# Charged loops and a recessed pocket: a minibinder for peptide deformylase

A surface that mixes carboxylates, exposed backbone and nonpolar patches makes competing demands on a binder. Covering the nonpolar parts also strips water from their polar neighbours, which then need new partners. Peptide deformylase, the bacterial enzyme that removes the formyl group from newly made proteins, presents such a surface. The target here is the enzyme from Pseudomonadota, and its partner is a 68-residue minibinder.

Target sequence: MAILKVLSVPDPRLKIKAQPIEKVDLPARRLMDDLLETMYATEGVGLAATQVGIHQRIIVVDGSETDKPAPLKLANPELLWISEESALMPEACLSIPGQYADVQRFTRIKFRYLDEHNAMIEREASGLLAQVIQHEIDHLNGILFIDRLSSLKRDILLRKAIKMGKTGKT

Starting binder sequence: MDEDYTPEEREALEALKRQGPDGQRIYRRYRRIRYAARELGMDLEIVRERLARLLALLREGRPGVYFH

Predicted structure:
Amino acid sequence: MAILKVLSVPDPRLKIKAQPIEKVDLPARRLMDDLLETMYATEGVGLAATQVGIHQRIIVVDGSETDKPAPLKLANPELLWISEESALMPEACLSIPGQYADVQRFTRIKFRYLDEHNAMIEREASGLLAQVIQHEIDHLNGILFIDRLSSLKRDILLRKAIKMGKTGKT
Amino acid sequence: MDEDYTPEEREALEALKRQGPDGQRIYRRYRRIRYAARELGMDLEIVRERLARLLALLREGRPGVYFH
């Protein structure tokens, strides 16, 4: 298992739409393991393959709200249903260094994915798990959390993040 | 507190527990990351280096949920 380099703005690879995989084979499982290790090493609750320069539809998350971890490894994640209710939820991302914002997210979702055993799983989520699944699927579509803000706020945070990346400040 | 926590970790975690719901949220998050890192066989020093960042987020009033 390895710690991968997480890309930051303005790296254009963050904007590339990831492609579905046919199945979760050994290389895909290895990527899932590397993503999970990288996620924890960078104190994240989610990480998408897009953020490490791999344009496959693979994400890892840990949406636990207790002191016990609950990691999920997901290939081809797909929202099947979203609630009518949404709420502003605080987000920050290592790919946008030093920035955070409240982002409108659906409060409940149903989603489907292939797990690390190549089994199709269908689940419902709310709370942090729902939020992080939506955030990571956005990455697979080349969408950053600042892209969910007004264009003025997005541009301000983008410029600040690029400046922070050049100085090494986060 | 786990036996392999450093004195620095123990002190910071005890301070977090006393700082209300935001401090308790960061406390639980750090414990989750520590537990997961140990189960994955990760170098725990990598996780310890991030503790100062989590404390900084608390001081900024943004007891962060770090997505990536």

All structures and effects on binding described here are computed, not measured.

At the start, the binder's second helix lies against target Tyr40 and the loop from Ser64 to Pro69. Its third helix faces target Ala41 and Glu43, and its C-terminal tail reaches a pocket lined by target Val45, Leu128, Val132 and His135. Each step applies one or more swaps to the running best, initially the starting design.

## The acidic rim

Judged against the running best, R50Q confers greatly diminished predicted binding. Binder Arg50, on the third helix, forms a salt bridge with target Glu43, whereas the glutamine variant cannot be placed reliably on the target. Losing the charge plausibly removes support that this version of the interface needs, and Arg50 stays.

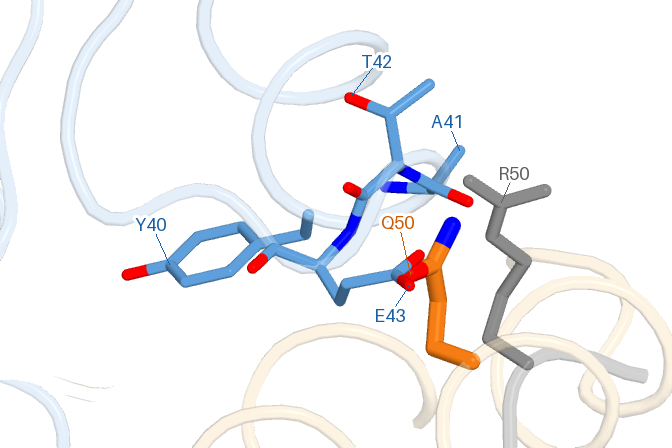
R50Q laid onto the earlier pose near target Tyr40 to Glu43, with the old side chain gray, the new one orange and target residues blue. These views use one predicted model apiece and draw its polar contacts as dashes; the text follows the consensus of the predictions, so the two can differ.

Here R31Y+Y35E is examined, and modelled binding is diminished by it. On the second helix, Tyr31 still touches target Asp67 but lacks the salt bridge that Arg31 makes. Glu35 rests on target Pro69, as Tyr35 does. The pair removes a positive charge and adds a negative one beside an aspartate, a likely cause of the decline. Neither swap is kept.

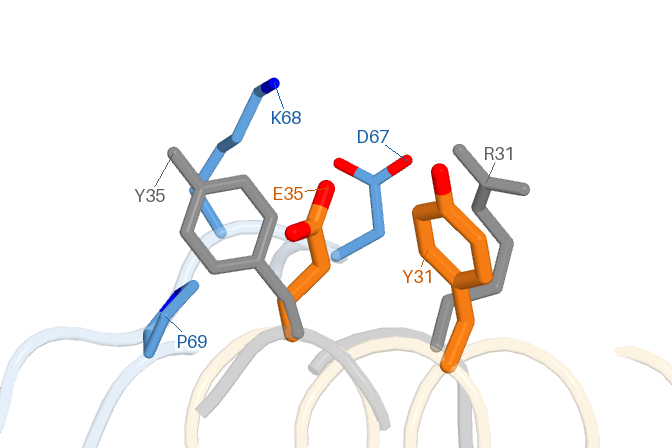
R31Y+Y35E beside target Asp67, Lys68 and Pro69.

Predicted binding with R29E+F67M worsens sharply. Binder Arg29 donates a hydrogen bond to the backbone of target Glu43, while Phe67 in the tail fills the pocket around target Val45, Leu128 and His135. The variant has no dependable pose and is dropped. Glutamate may repel Glu43, and flexible methionine may replace a ring poorly, but their effects cannot be separated.

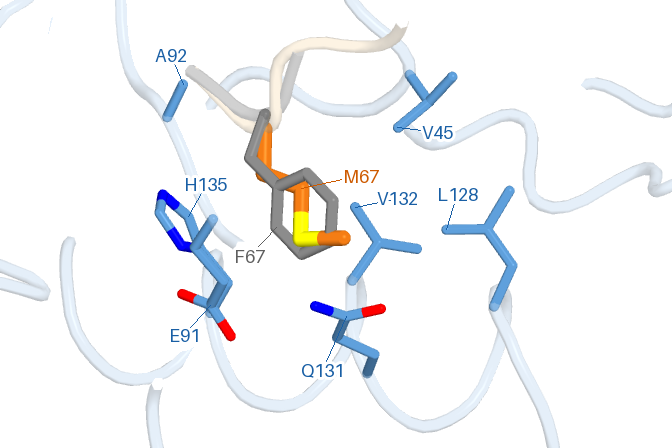
F67M among target Val45, Leu128, Val132 and His135.

Checked in silico, R50L+Y66F looks like a major downgrade. Leucine cannot reproduce the ion pair between binder Arg50 and target Glu43. Binder Tyr66 lies against target Glu43 and Ala92, and its hydrogen bond to Val45 uses backbone atoms that phenylalanine also has. Chemistry thus casts more suspicion on position 50, though the variant's placement is too uncertain to confirm this. Both swaps are discarded.

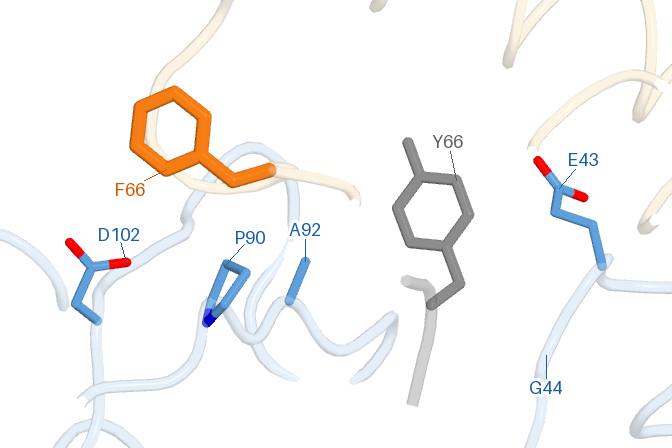
Y66F laid onto the earlier pose near target Glu43, Gly44, Pro90 and Ala92.

If Y35R were made, binding to the target would probably be improved. Binder Tyr35 only leans on target Pro69. Arg35 preserves that contact and adds both a salt bridge to target Asp67 and a hydrogen bond to its backbone. Nearby, binder Arg32 shifts its packing from target Thr66 to Pro69. Arginine appears to suit both surfaces, offering a hydrocarbon stem to the proline and a charged tip to the aspartate. Y35R enters the running best.

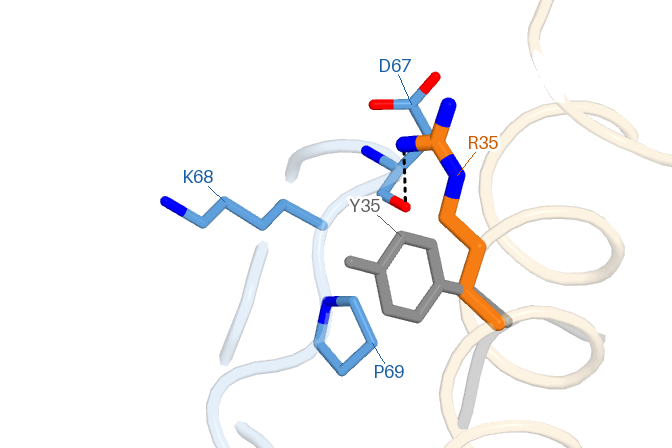
Y35R beside target Asp67, Lys68 and Pro69.

## Exposed backbone in the target's loops

The computed outcome of R29N+R50L+Y66V is a large loss of binding. In the running best, binder Arg29 only grazes target Glu43, Arg50 pairs with its charge, and Tyr66 touches target Ala92. All three side chains become shorter, two lose their charge, and no clear binding mode emerges. Leucine may again be a poor neighbour for Glu43, although it is never tested alone. The set is rejected.

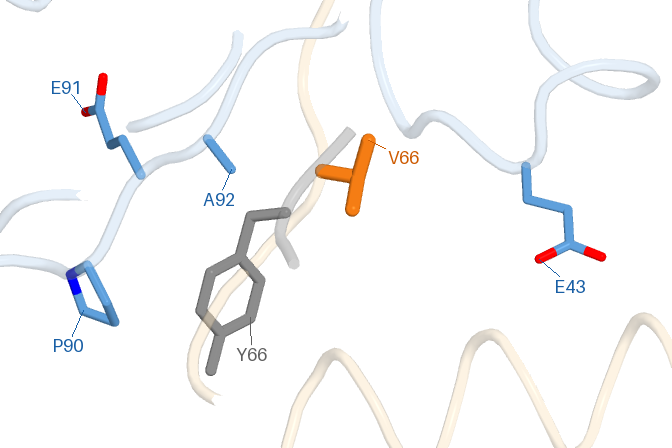
Y66V near target Glu43, Pro90, Glu91 and Ala92.

Judged against the running best, R32Q+L40E+P63V confers much weaker modelled binding. Binder Arg32 hydrogen-bonds to the backbone of target Ser64 and Thr66, Leu40 covers target Leu36 and Tyr40, and Pro63 meets target Tyr100. The variant finds no convincing position and is set aside. Glutamine may be too short to span the loop, and glutamate would bring charge onto a nonpolar patch.

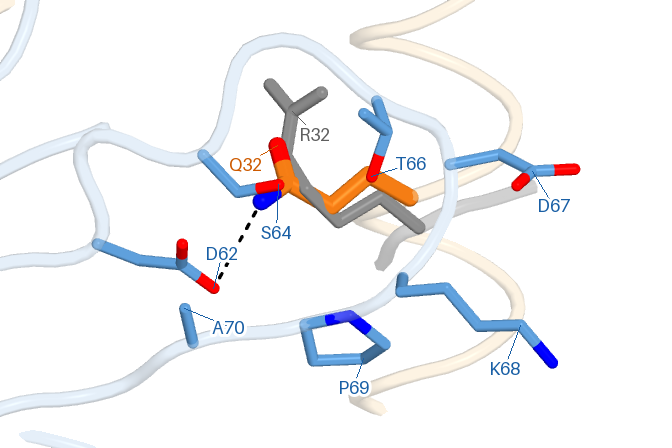
R32Q beside target Ser64, Thr66, Asp67 and Pro69.

Here R32T+M42Q+R50K is examined, and predicted binding is greatly diminished. The swaps alter the loop contact of binder Arg32, the packing of Met42 against target Glu37, Tyr40 and Ala41, and the partner of target Glu43 at position 50. The new contacts cannot be assigned with confidence. Keeping a positive charge at 50 is evidently not enough when 32 is shortened and 42 made polar, and the running best stands.

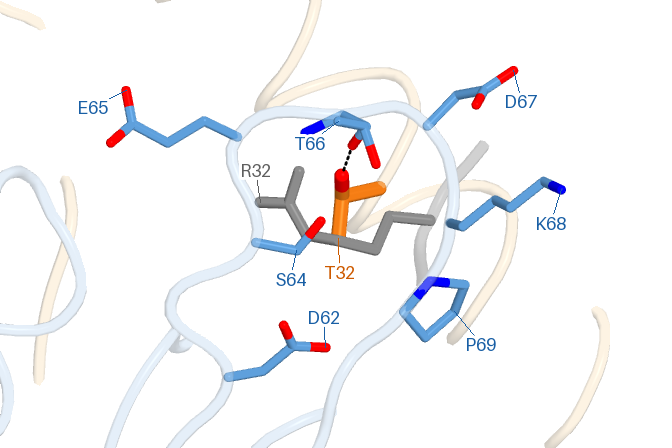
R32T beside target Asp62 and the loop from Ser64 to Pro69.

Computed binding with R29H+R50Q improves. His29 hydrogen-bonds to the backbone of target Glu43, which Arg29 scarcely reaches. Gln50 gives up the salt bridge but hydrogen-bonds to the backbone of target Tyr40, Ala41 and Glu43. An amide both donates and accepts hydrogen bonds, which suits the exposed peptide groups where a helix ends. Binder Arg28 also gains a bond to the backbone of target Glu65.

The same R50Q fares badly in the starting design, so its value seems to depend on context, perhaps on Arg35, His29 or both. The two swaps are carried forward.

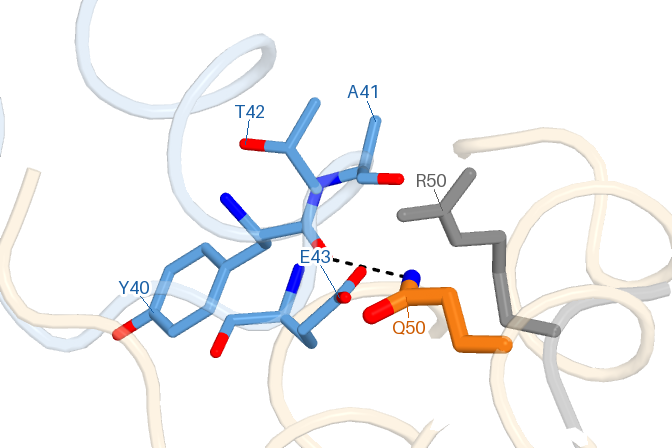
R50Q against target Tyr40, Ala41, Thr42 and Glu43.

## The pocket and the patch around target Tyr40

Checked in silico, G41D+H68F looks like a wash. Binder position 41, in a loop, makes no lasting target contact as either residue. His68 hydrogen-bonds to target Thr42 and the backbone of Leu94, whereas Phe68 moves into the Val45 and Leu128 pocket, and binder Phe67 loses its contact with Val45. The tail may simply exchange one arrangement for another of similar worth. The pair is not adopted.

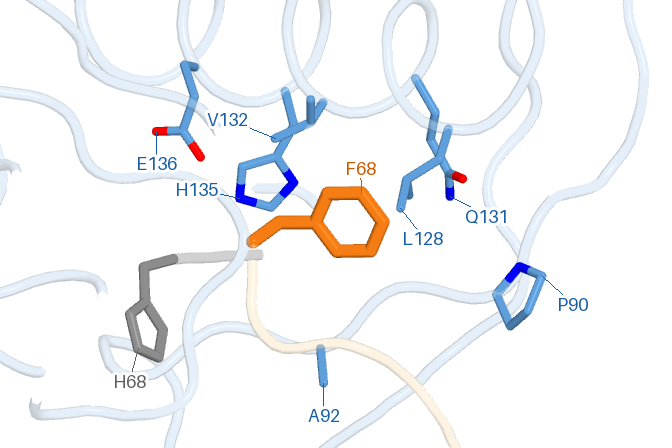
H68F near target Ala92, Leu128, Val132 and His135.

If R32K+M42K were made, binding would probably be severely compromised. Lysine retains the charge of binder Arg32 but lacks the broad guanidinium group suited to bridging the backbone of target Ser64 and Thr66. At 42, it puts a charge where methionine covers target Tyr40 and Ala41. With no trustworthy pose for the variant, either could be responsible, and neither is retained.

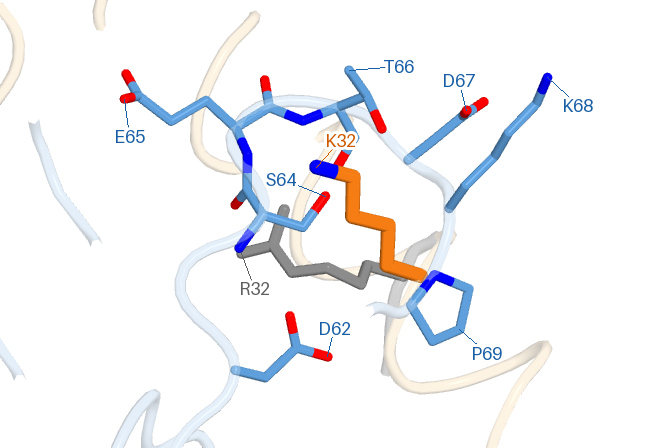
R32K laid onto the earlier pose beside target Ser64 to Pro69.

The predicted outcome of A36V is a large loss of binding. Valine touches target Tyr40 and Pro69 just as binder Ala36 does, but Leu40, a helical turn away, loses its hold on target Leu36 and Tyr40. The branched side chain probably acts as a wedge where there is room only for a methyl group. Ala36 stays.

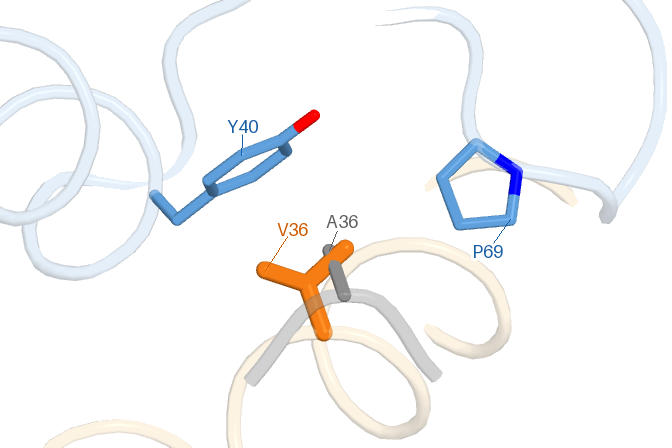
A36V beside target Tyr40 and Pro69.

Judged against the running best, I46L+L54Y+Y66L confers diminished modelled binding. On the third helix, position 46 trades target Ala41 for Ile3, while position 54 remains against target Glu43. In the tail, Leu66 only brushes target Val45 and Ala92 and lacks the backbone bond that Tyr66 makes to Val45. Binder Phe67 also loses its backbone bond to target Ala92. A loosened tail is a reasonable explanation, though no swap is isolated, and none is kept.

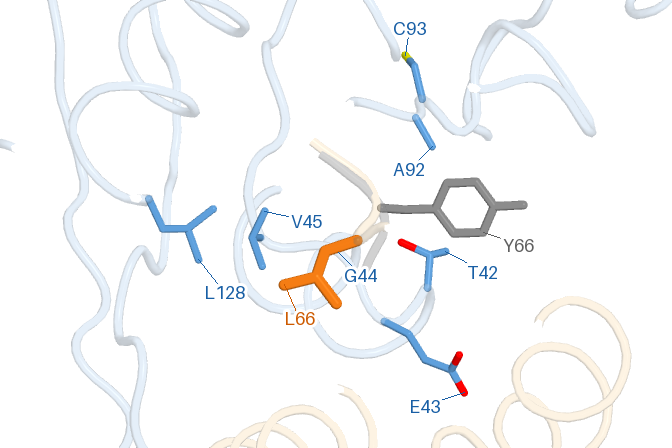
Y66L near target Glu43, Val45, Ala92 and Leu128.

Here H29R+P63A+H68F is examined, and predicted binding is enhanced by it. Restoring Arg29 removes the histidine's bond to target Glu43, and position 63 has no persistent contact before or after. Phe68 again leaves the histidine's polar partners for the pocket, lying against target Val45, Glu91, Leu128, Gln131, Val132 and His135. Binder Tyr66 switches its backbone bond from target Val45 to Ala92, and Phe67 now pairs with Val45.

The tail thus shifts its register while keeping a phenyl ring in the pocket. Because H68F brings no predicted gain alongside G41D, it cannot take sole credit, and the contacts do not explain what the other swaps add. All three are carried forward.

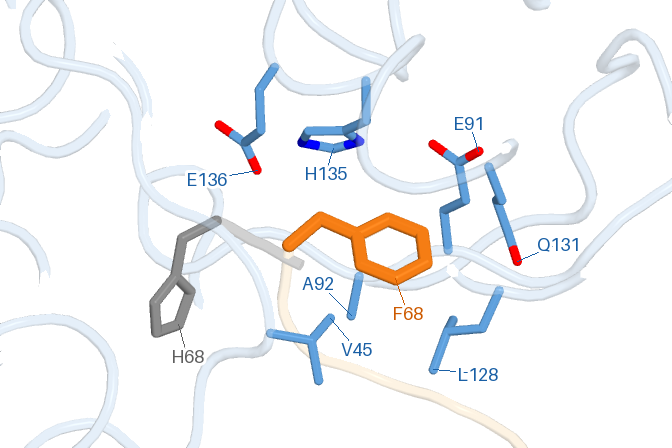
H68F among target Val45, Glu91, Leu128 and His135.

Modelled binding with F67L holds. Binder Phe67, now outside the pocket, lies on target Glu43, Ala92 and Leu94. Leucine keeps those contacts and the backbone bond to Val45 and adds target Cys93, while binder Gln50 loses its bond to the Glu43 backbone. In this register, nonpolar bulk seems sufficient without a ring. The running best keeps Phe67.

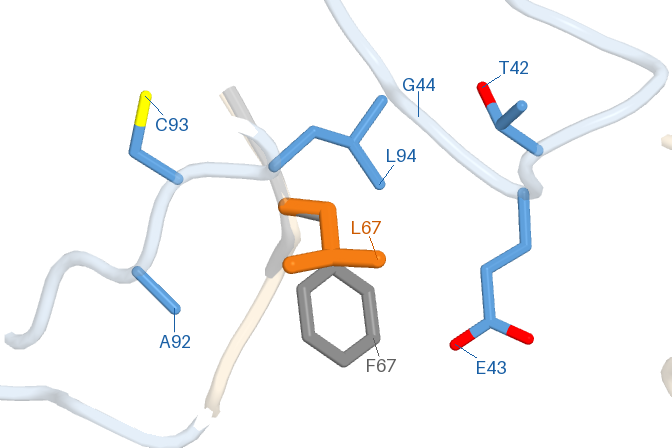
F67L near target Glu43, Ala92, Cys93 and Leu94.

Checked in silico, L40Y looks like an even trade. The binder's new tyrosine covers target Leu36 and Tyr40, as leucine does, and extends to Pro71. Around target Glu43, binder Arg29 and Arg32 gain salt bridges, while Arg53 loses its own and Gln50 loses a hydrogen bond. The patch apparently accepts a larger side chain without rewarding it, so Leu40 remains.

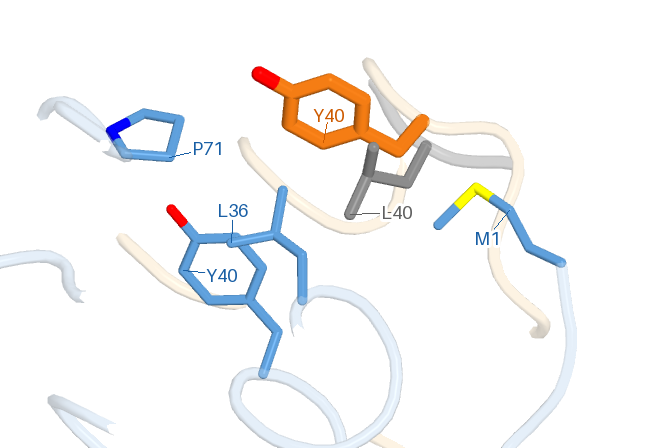
L40Y beside target Met1, Leu36, Tyr40 and Pro71.

## The whole interface

The best design overall carries Y35R+R50Q+P63A+H68F, with position 29 back at its original arginine. Its interface is modelled with confidence, and it is predicted to bind far better than the start.

Final binder sequence: MDEDYTPEEREALEALKRQGPDGQRIYRRYRRIRRAARELGMDLEIVREQLARLLALLREGRAGVYFF

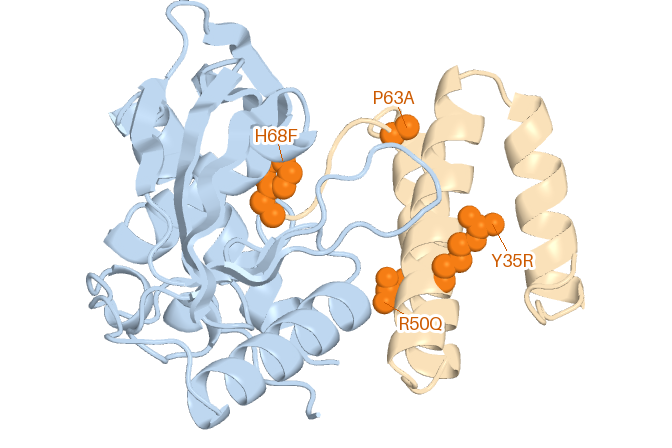
The final complex, with the target pale blue, the binder pale orange and the side chains that differ from the start as orange spheres.

Along the target loop bearing Asp67, the predictions favor arginines: binder positions 31 and 35 pair with the carboxylate, while 28 and 32 bond to backbone. Near target Tyr40, they favor a very small residue at binder position 36 and hydrophobic ones at 40 and 42, with leucine or tyrosine serving at 40. Around target Glu43, binder Arg53 supplies charge and Gln50 engages backbone, although glutamine succeeds only in designs that already have Arg35. In the tail, the favored arrangement puts Phe68 in the pocket, with Tyr66 and a nonpolar residue at 67 making backbone hydrogen bonds to target Ala92 and Val45.

The clearest thing to avoid is added bulk at binder position 36. Less directly, since the evidence comes from combined swaps, the predictions argue against acidic residues facing target Glu43 or Asp67, polar or charged residues at binder positions 40 and 42, leucine at 50, and replacing Arg32 or Tyr66.